# A nanobody against a Complex 1 LYR domain protein

The target is a Complex 1 LYR protein domain-containing protein from saccharomyceta, possibly just one domain of it: MTKLSGLQKEVLALYRGWIRMTYRKPRETRPHFLSYIHEEFGKYRDLPRKDFTTVEHLLRVGNKRLKMYSSPDLKDVH

The starting binder is a nanobody of 124 residues: DVQLVESGGGLVHPGGSLRLSCAASGRTDGIHDMGWFRQAPGKDREFVAAILWWVGLEYYADSVQGRFTISRDNDKNSVYLQMNSLKPEDTAVYYCAARRVTLDDDDDRDLIYWGRGTQVTVSS

Here is the predicted structure of the unmutated complex.
Amino acid sequence: MTKLSGLQKEVLALYRGWIRMTYRKPRETRPHFLSYIHEEFGKYRDLPRKDFTTVEHLLRVGNKRLKMYSSPDLKDVH
Amino acid sequence: DVQLVESGGGLVHPGGSLRLSCAASGRTDGIHDMGWFRQAPGKDREFVAAILWWVGLEYYADSVQGRFTISRDNDKNSVYLQMNSLKPEDTAVYYCAARRVTLDDDDDRDLIYWGRGTQVTVSS
């Protein structure tokens, strides 16, 4: 239908937001954030095709956590 | 700066296969996705495929879904595009692209780098 689905575009935007947030964190803790991102976005890889409900749930949780993790006071996640 | 070098293009008959490679060098820290775009004569550059570097998620244009596969090799800072079941409409110059994070708080756009391109021709 489209070149990228609306949900695919939202997942891409969320990922880029998490990566940008990570590179604003102290260089020493960035690997911890990258590990977290790897685990969270790995959940998308194993989904059945057309499981849009789970994708929408993951997007809601991911966006909420991105806002929380973006706080300048949050330096590390282990 | 980031340098992107494509290889693997060529001439192939319809139904054939090619594998494109793109190697990144230079300031590669902060690259967070890489992918392929293509441009046929007289047309705009169009998205083909991308891979989210840190998580390995792959995205494809509808026109290539099921025929093309993007993959990565972290050790070589490289991405590949396996192109199967090629059609004459796949004829184009294929460009590697990479997005690198910027640390400028006032600018939420990433830096985009382009390779020189490699020609793929699908013809009888």
């Amino acid at each position: 239908m489209t070149k990228l689905s609306g949900l695919q575009k939202e997942v891409l935007a969320l990922y880029r937001g998490w990566i940008r947030m990570t590179y604003r964190k102290p260089r020493e803790t960035r690997p911890h954030f990258l590990s977290y991102i790897h685990e969270e976005f790995g959940k998308y890889r194993d989904l059945p095709r057309k499981d849009f409900t789970t994708v929408e749930h993951l997007l809601r949780v991911g966006n909420k956590r991105l806002k929380m993790y973006s706080s300048p006071d949050l330096k590390d996640v282990h | 700066d980031v340098q992107l070098v494509e290889s693997g293009g060529g001439l192939v008959h319809p139904g054939g296969s090619l594998r494109l490679s793109c190697a990144a060098s230079g300031r590669t820290d902060g690259i967070h996705d890489m992918g392929w775009f293509r441009q046929a004569p007289g047309k705009d550059r169009e998205f083909v495929a991308a891979i989210l570097w840190w998580v390995g998620l792959e995205y494809y244009a509808d026109s290539v879904q099921g025929r093309f596969t993007i993959s990565r090799d972290n050790d070589k800072n490289s991405v590949y595009l396996q192109m199967n079941s090629l059609k004459p409409e796949d004829t184009a110059v294929y460009y590697c692209a990479a997005r690198r994070v910027t640390l400028d708080d006032d600018d939420d756009r990433d830096l985009i780098y382009w390779g020189r391109g490699t020609q793929v021709t699908v013809s009888s």

The site is mostly helical. Target residues L12, Y15, I19, Y23, L34, I37 and F41 offer nonpolar surface, bordered by the positive charges of R16, R20, R24 and R45. The nanobody's CDR2 lies over Y15 and reaches R45, CDR1 meets Y15 and R16, and CDR3 runs past R20 and Y23.

Every structure and binding outcome here is computed rather than measured. Numbering is sequential along each chain, with no antibody scheme. Each design is compared with the reference, the best binder so far, which at first is the starting nanobody.

## CDR3 and its neighbouring loops

The predicted effect of T102S on binding is neutral. This CDR3 position has no stable contact with the target as either threonine or serine, so the lost methyl probably matters little. Binder V101 picks up target I19, and binder D105 a backbone hydrogen bond to R24, but the reference stays.

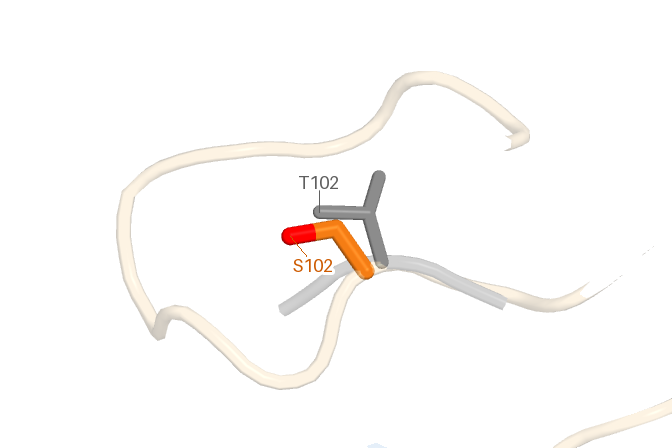
T102S with no target residue near enough to draw; in the close-ups, old side chains are gray, new ones orange and target residues blue. In every panel, a dashed line is a polar contact in that particular model; a bond that most other predictions lack is treated as absent in the text.

When G30N, W54R, Y59H and D110E are introduced, the predicted complex is much weaker, and no reliable pose emerges. In the reference, G30 in CDR1 grazes target Y23, Y59 in CDR2 rests on Q8, and D110 in CDR3 pairs with R20. W54 in CDR2 lies against I19 and L34, with backbone hydrogen bonds to Y15 and H38. Putting a positive charge on that greasy patch is my main suspect, though the mutations cannot be separated.

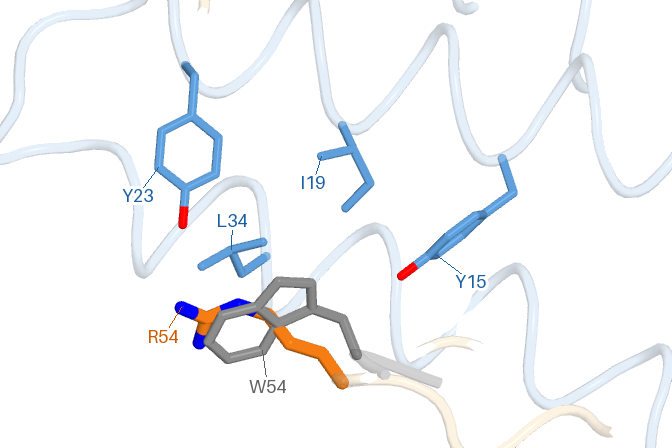
W54R laid onto the earlier pose, with target Y15, I19, Y23 and L34.

Placed in the reference, W53R, L57A and D110A shift predicted binding very unfavorably, again without a dependable pose. In CDR2, W53 only brushes target Y15, while L57 leans on Y44 and R45. Alanine shortens that leucine and removes the carboxylate that D110 offers to R20. The binder also becomes more positive opposite an arginine-rich surface, which may add to the damage.

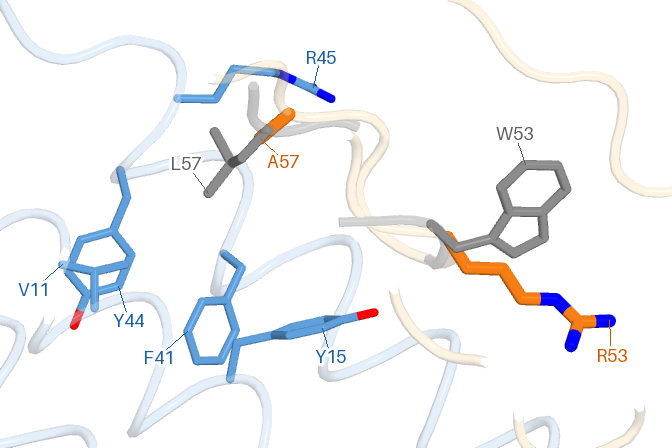
L57A and W53R, with target V11, Y15, F41, Y44 and R45.

My guess from the models is that D104Q leaves binding unchanged. Neither side chain holds a steady contact with the target, so this CDR3 charge appears dispensable. The reference is kept.

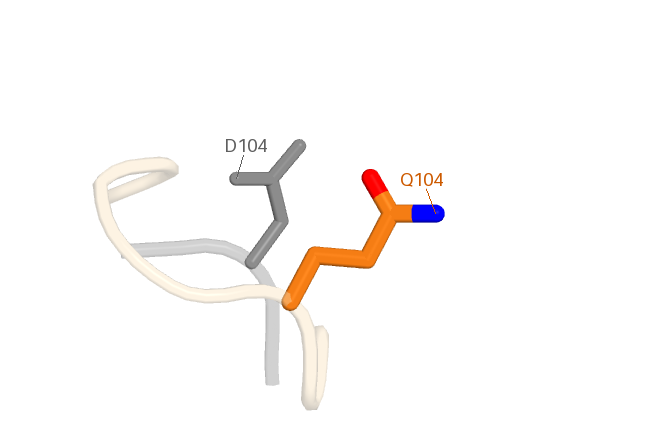
D104Q, with no target residue near enough to draw.

The computed effect of G30A, D33N, Y59R and D110S is a large reduction in binding, with no trustworthy pose. D33 in CDR1 and D110 originally form salt bridges with target R16 and R20, and their neutral replacements cannot. Arginine adds positive charge where Y59 met Q8, and alanine restricts the backbone at position 30. Poorer charge complementarity is a plausible explanation, though no mutation is isolated.

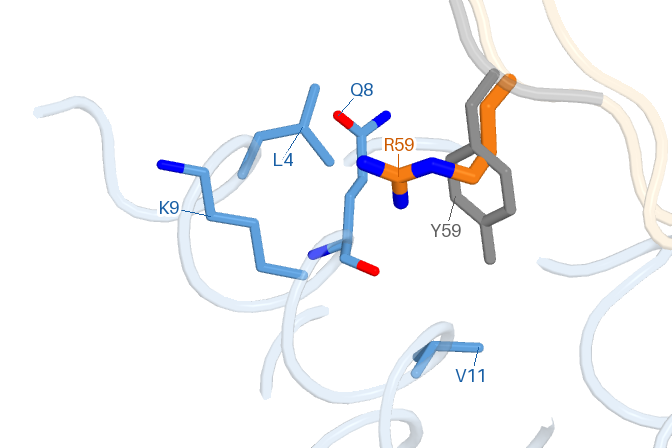
Y59R, with target L4, Q8, K9 and V11.

With G30A, W53T and Y59N, the modelled complex is weaker and its placement uncertain. The original residues make modest contacts with target Y23, Y15 and Q8, respectively, which hardly explain the loss. Removing aromatic rings or a flexible glycine might instead disturb the loops themselves.

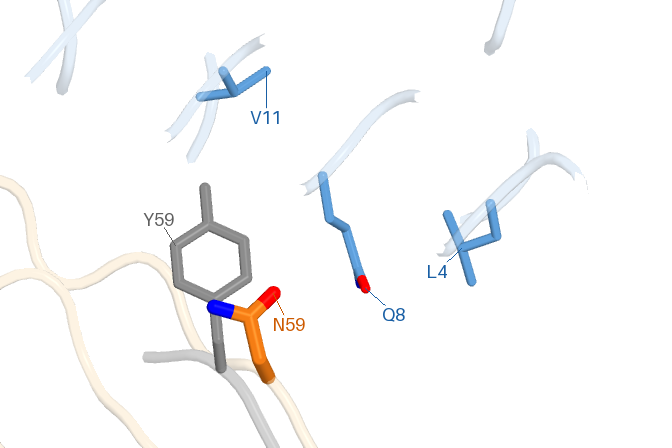
Y59N, with target L4, Q8 and V11.

G56R, L57R and D110G push predicted binding sharply down, leaving no convincing pose. In the reference, the backbone of G56 in CDR2 hydrogen bonds to target R45, and L57 lies against R45 and Y44. The mutations put arginines beside an arginine while removing the acidic partner of R20, so repulsion seems likely. Every design that changes D110 has fared badly, but always alongside other mutations.

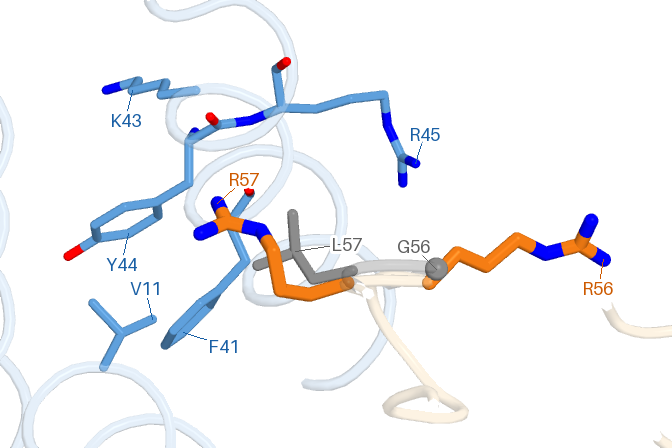
L57R and G56R laid onto the earlier pose, with target V11, F41, K43, Y44 and R45.

## CDR2 and the surface around Y15

I expect from the prediction that L52H greatly weakens binding. This single CDR2 mutation is enough to lose any reliable pose. Leucine sits against target L12 and Y15, and a polar imidazole there would probably give up water without finding hydrogen bond partners to compensate.

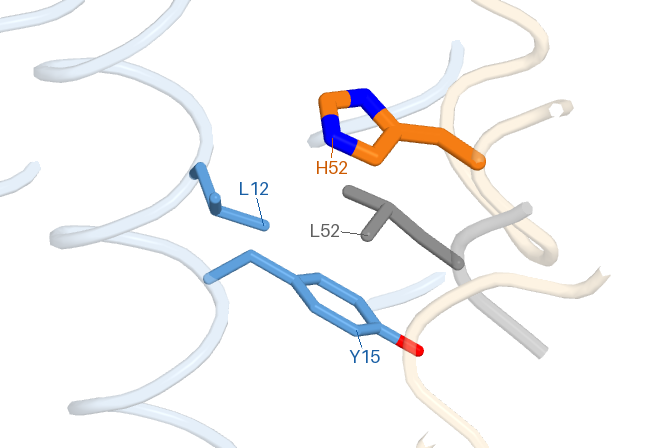
L52H, with target L12 and Y15.

The modelled effect of W54Y is neutral. Tyrosine keeps the packing against target I19 and L34 and the backbone hydrogen bond to Y15. It loses the bond to H38 and gains one to Y23, while binder V101 reaches I19. A smaller aromatic seems to serve about as well as tryptophan, and the reference is unchanged.

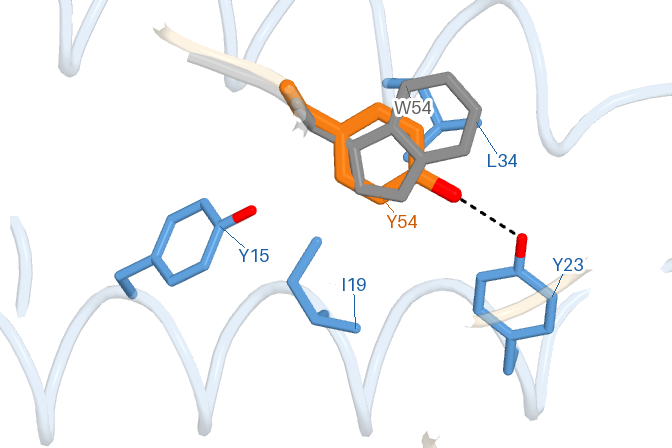
W54Y, with target Y15, I19, Y23 and L34.

When H32Q, L57Q and Y59S are introduced, predicted binding is about the same, but the nanobody adopts a different pose. H32 in CDR1 lay against target Y15, R16 and I19, with a backbone hydrogen bond to Y15; Q32 touches L12 and hydrogen bonds to R16. Q57 leaves Y44 and R45 to hydrogen bond with Q8, and position 59 moves from Q8 to T2. This says little about whether the original pose tolerates these polar residues, and none is carried forward.

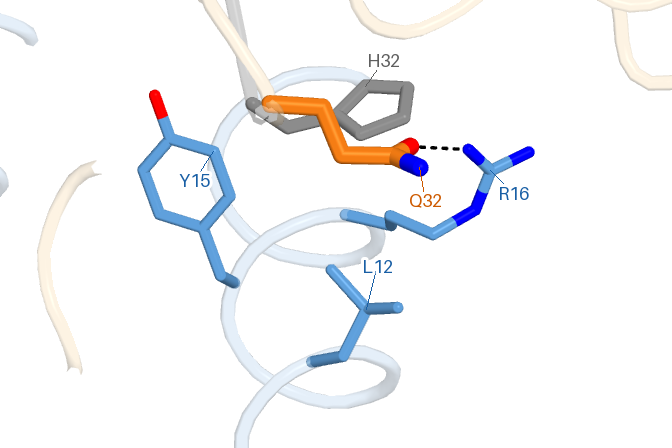
H32Q, with the old binder laid onto the new pose beside target L12, Y15 and R16.

V55I, Y59V, R99M and T102V shift computed binding unfavorably, and the pose becomes unreliable. V55 in CDR2 fits among target Y15, I37 and F41, with a backbone hydrogen bond to R45, so an extra carbon could crowd it. The design also removes the ring that touches Q8 and the CDR3 charge beside R16, and alters position 102, which has no steady contact. I cannot assign the loss to any one of these.

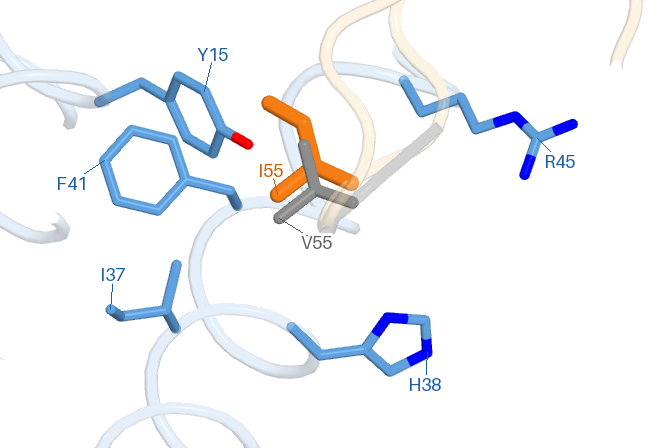
V55I, with target Y15, I37, H38, F41 and R45.

## The face from R16 to Y23

My reading of the models is that V101F greatly strengthens binding. In CDR3, valine touches target R20 and Y23, whereas phenylalanine spreads across R16, I19 and R20. A broad ring can cover both isoleucine and the aliphatic stems of arginines, which probably explains the gain. It comes even though binder H32 loses I19 and D110 loses its salt bridge to R20. This design becomes the reference.

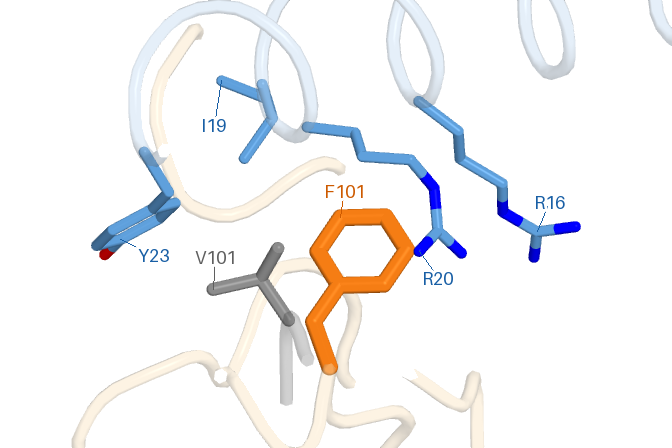
V101F, with target R16, I19, R20 and Y23.

The predicted effect of H32M, W54Y, G56D and D108T, judged against that reference, is an improvement. M32 keeps the backbone hydrogen bond to target Y15 and the contact with R16, and trades packing on Y15 for I19. Y54 adds packing and a hydrogen bond with Y23. Where G56 now only skimmed R45, aspartate rests against it, makes a backbone hydrogen bond to it and also bonds to H38. In CDR3, T108 gives up the salt bridges that aspartate made with R20 and R24, and its backbone bond to R20.

Elsewhere in the binder, E58 gains a salt bridge to R45, Y59 reaches L12, F101 moves from R16 toward Y23, and V55 loses its backbone bond to R45. W54Y was neutral in the starting nanobody, so I lean toward M32 and D56 as contributors, without being able to separate them. All four mutations are carried forward.

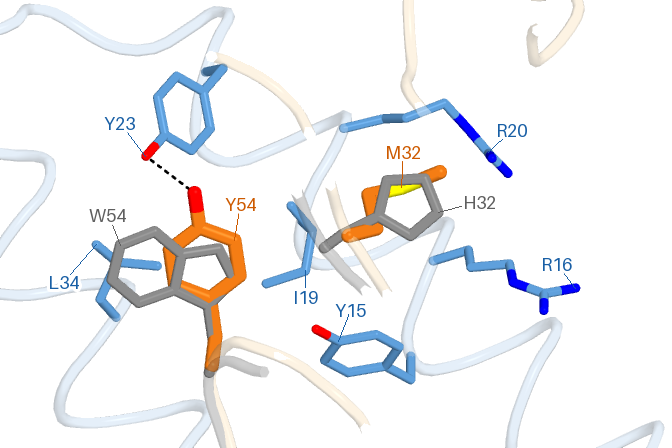
W54Y and H32M, with target Y15, R16, I19, R20, Y23 and L34.

## The edges at R45 and R16

When L57S is introduced, the predicted complex is much weaker. Leucine in this reference covers target F41, Y44 and R45, while serine scarcely reaches R45. The salt bridge to R45 passes from binder E58 to D56, so charge pairing survives and lost nonpolar packing is the likelier cause. The earlier glutamine at 57 was tolerated, but with other mutations and in another pose.

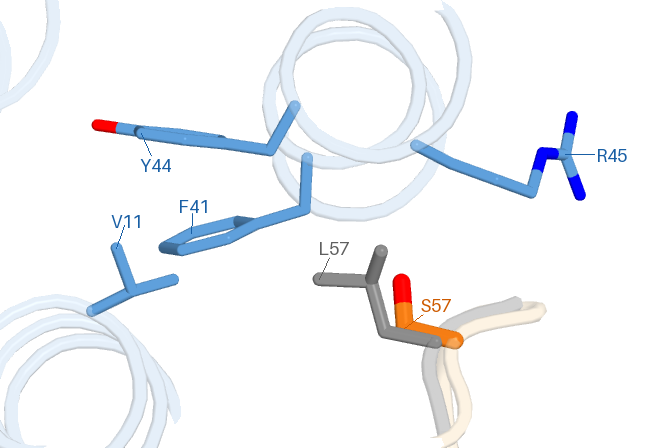
L57S, with target V11, F41, Y44 and R45.

R99V leaves computed binding about where it was. Valine still touches target R16 and removes the close approach of like charges, while binder Y59 loses L12. Relieving that repulsion might have been expected to help, and the contacts do not make clear why it does not. R99 stays in the reference.

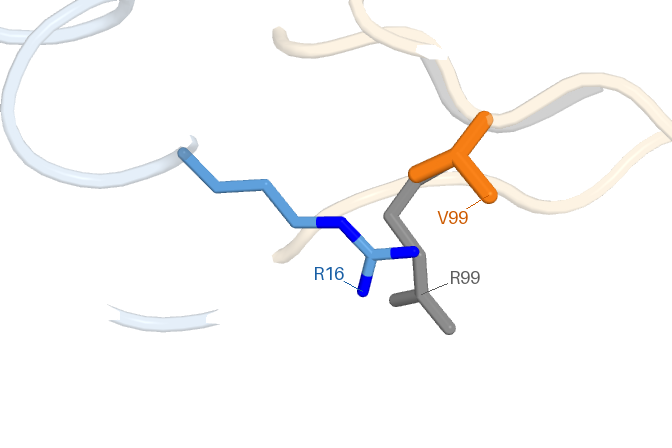
R99V, with target R16.

## The CDR2 turn and the hydrophobic patch

Going by the prediction, Y54G, V55I and D56F greatly weaken binding. Glycine keeps the backbone hydrogen bond to target Y15 but loses all the ring's contacts with Y15, I19, Y23 and L34. I55 retains valine's neighbours and adds H38, while F56 gives up the hydrogen bonds to H38 and R45. The pose shifts: binder L57 leaves Y44, F101 leaves I19, and L103 meets R24. I suspect the missing ring and aspartate most, though the mutations act together.

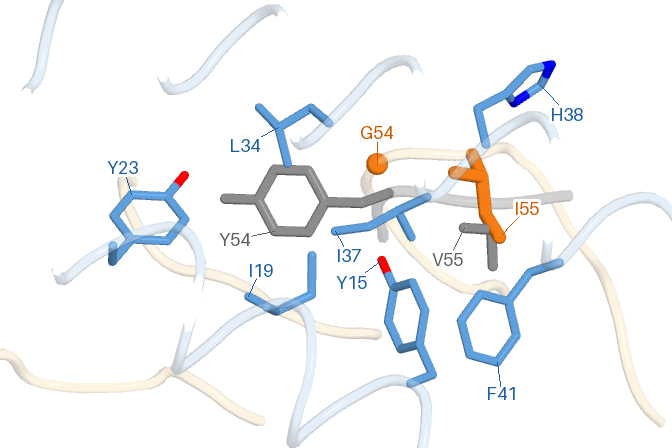
V55I and Y54G, with target Y15, I19, Y23, L34, I37, H38 and F41.

The modelled effect of L52F, Y54F and T108A is an improvement in binding. F52 keeps target L12 and Y15 and extends to V11, which suggests that histidine's trouble here was polarity rather than ring shape. F54 retains I19, L34 and the backbone bond to Y15, but loses its packing on Y15 and its contacts with Y23, hydrogen bond included. Position 108 goes from grazing R20 and R24 to no stable contact. Binder D33 gains L12, while Y59 loses L12 and F101 loses I19. The wider reach of F52 is an appealing explanation, but it is not tested alone. This design becomes the reference.

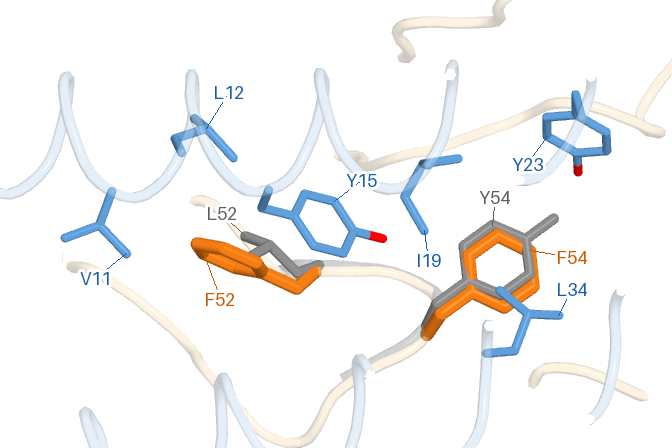
Y54F and L52F, with target V11, L12, Y15, I19, Y23 and L34.

## The final complex

That last design is the best overall, carrying H32M, L52F, W54F, G56D, V101F and D108A. It is predicted to bind far better than the start, with a confidently modelled interface in which binder D110 again pairs with target R20.

Its sequence is: DVQLVESGGGLVHPGGSLRLSCAASGRTDGIMDMGWFRQAPGKDREFVAAIFWFVDLEYYADSVQGRFTISRDNDKNSVYLQMNSLKPEDTAVYYCAARRFTLDDDDARDLIYWGRGTQVTVSS

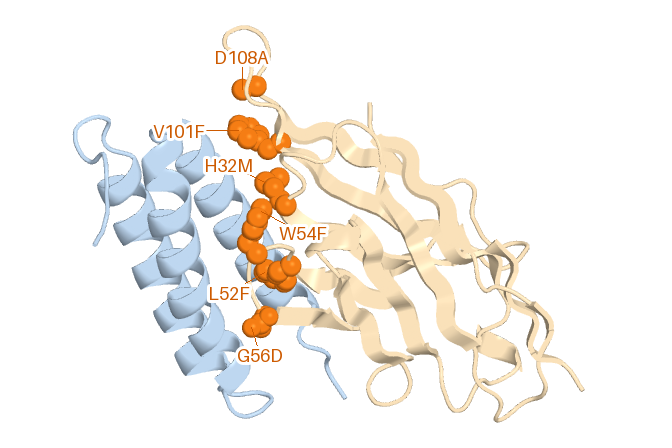
The whole final complex, with the target pale blue, the binder pale orange and side chains that differ from the start as orange spheres.

## What this target wants

The predictions favor nonpolar coverage of the surface around target Y15. CDR2 supplies most of it: leucine or phenylalanine at 52 against L12 and Y15, an aromatic at 54 against I19 and L34, valine at 55 against I37 and F41, and leucine at 57 against Y44 and R45. Phenylalanine at 101 in CDR3, beside R20 and Y23, gives the clearest single predicted gain. Methionine at 32 fits against R16 and I19, and backbone hydrogen bonds from CDR1 and CDR2 secure Y15.

Around the rim, the models favor acidic partners for the target's arginines: D33 for R16, D110 for R20, and D56 and E58 near R45, although none is tested alone. Binder positions 99, 102 and 104 tolerate the single mutations tried, and the charge at 108 can be given up.

The predictions argue most directly against histidine at 52 and serine at 57. On the weaker evidence of combined mutations, they also disfavor removing the ring at 54, stripping away the acids that face R16 and R20, and adding arginines to CDR2 opposite this already positive surface.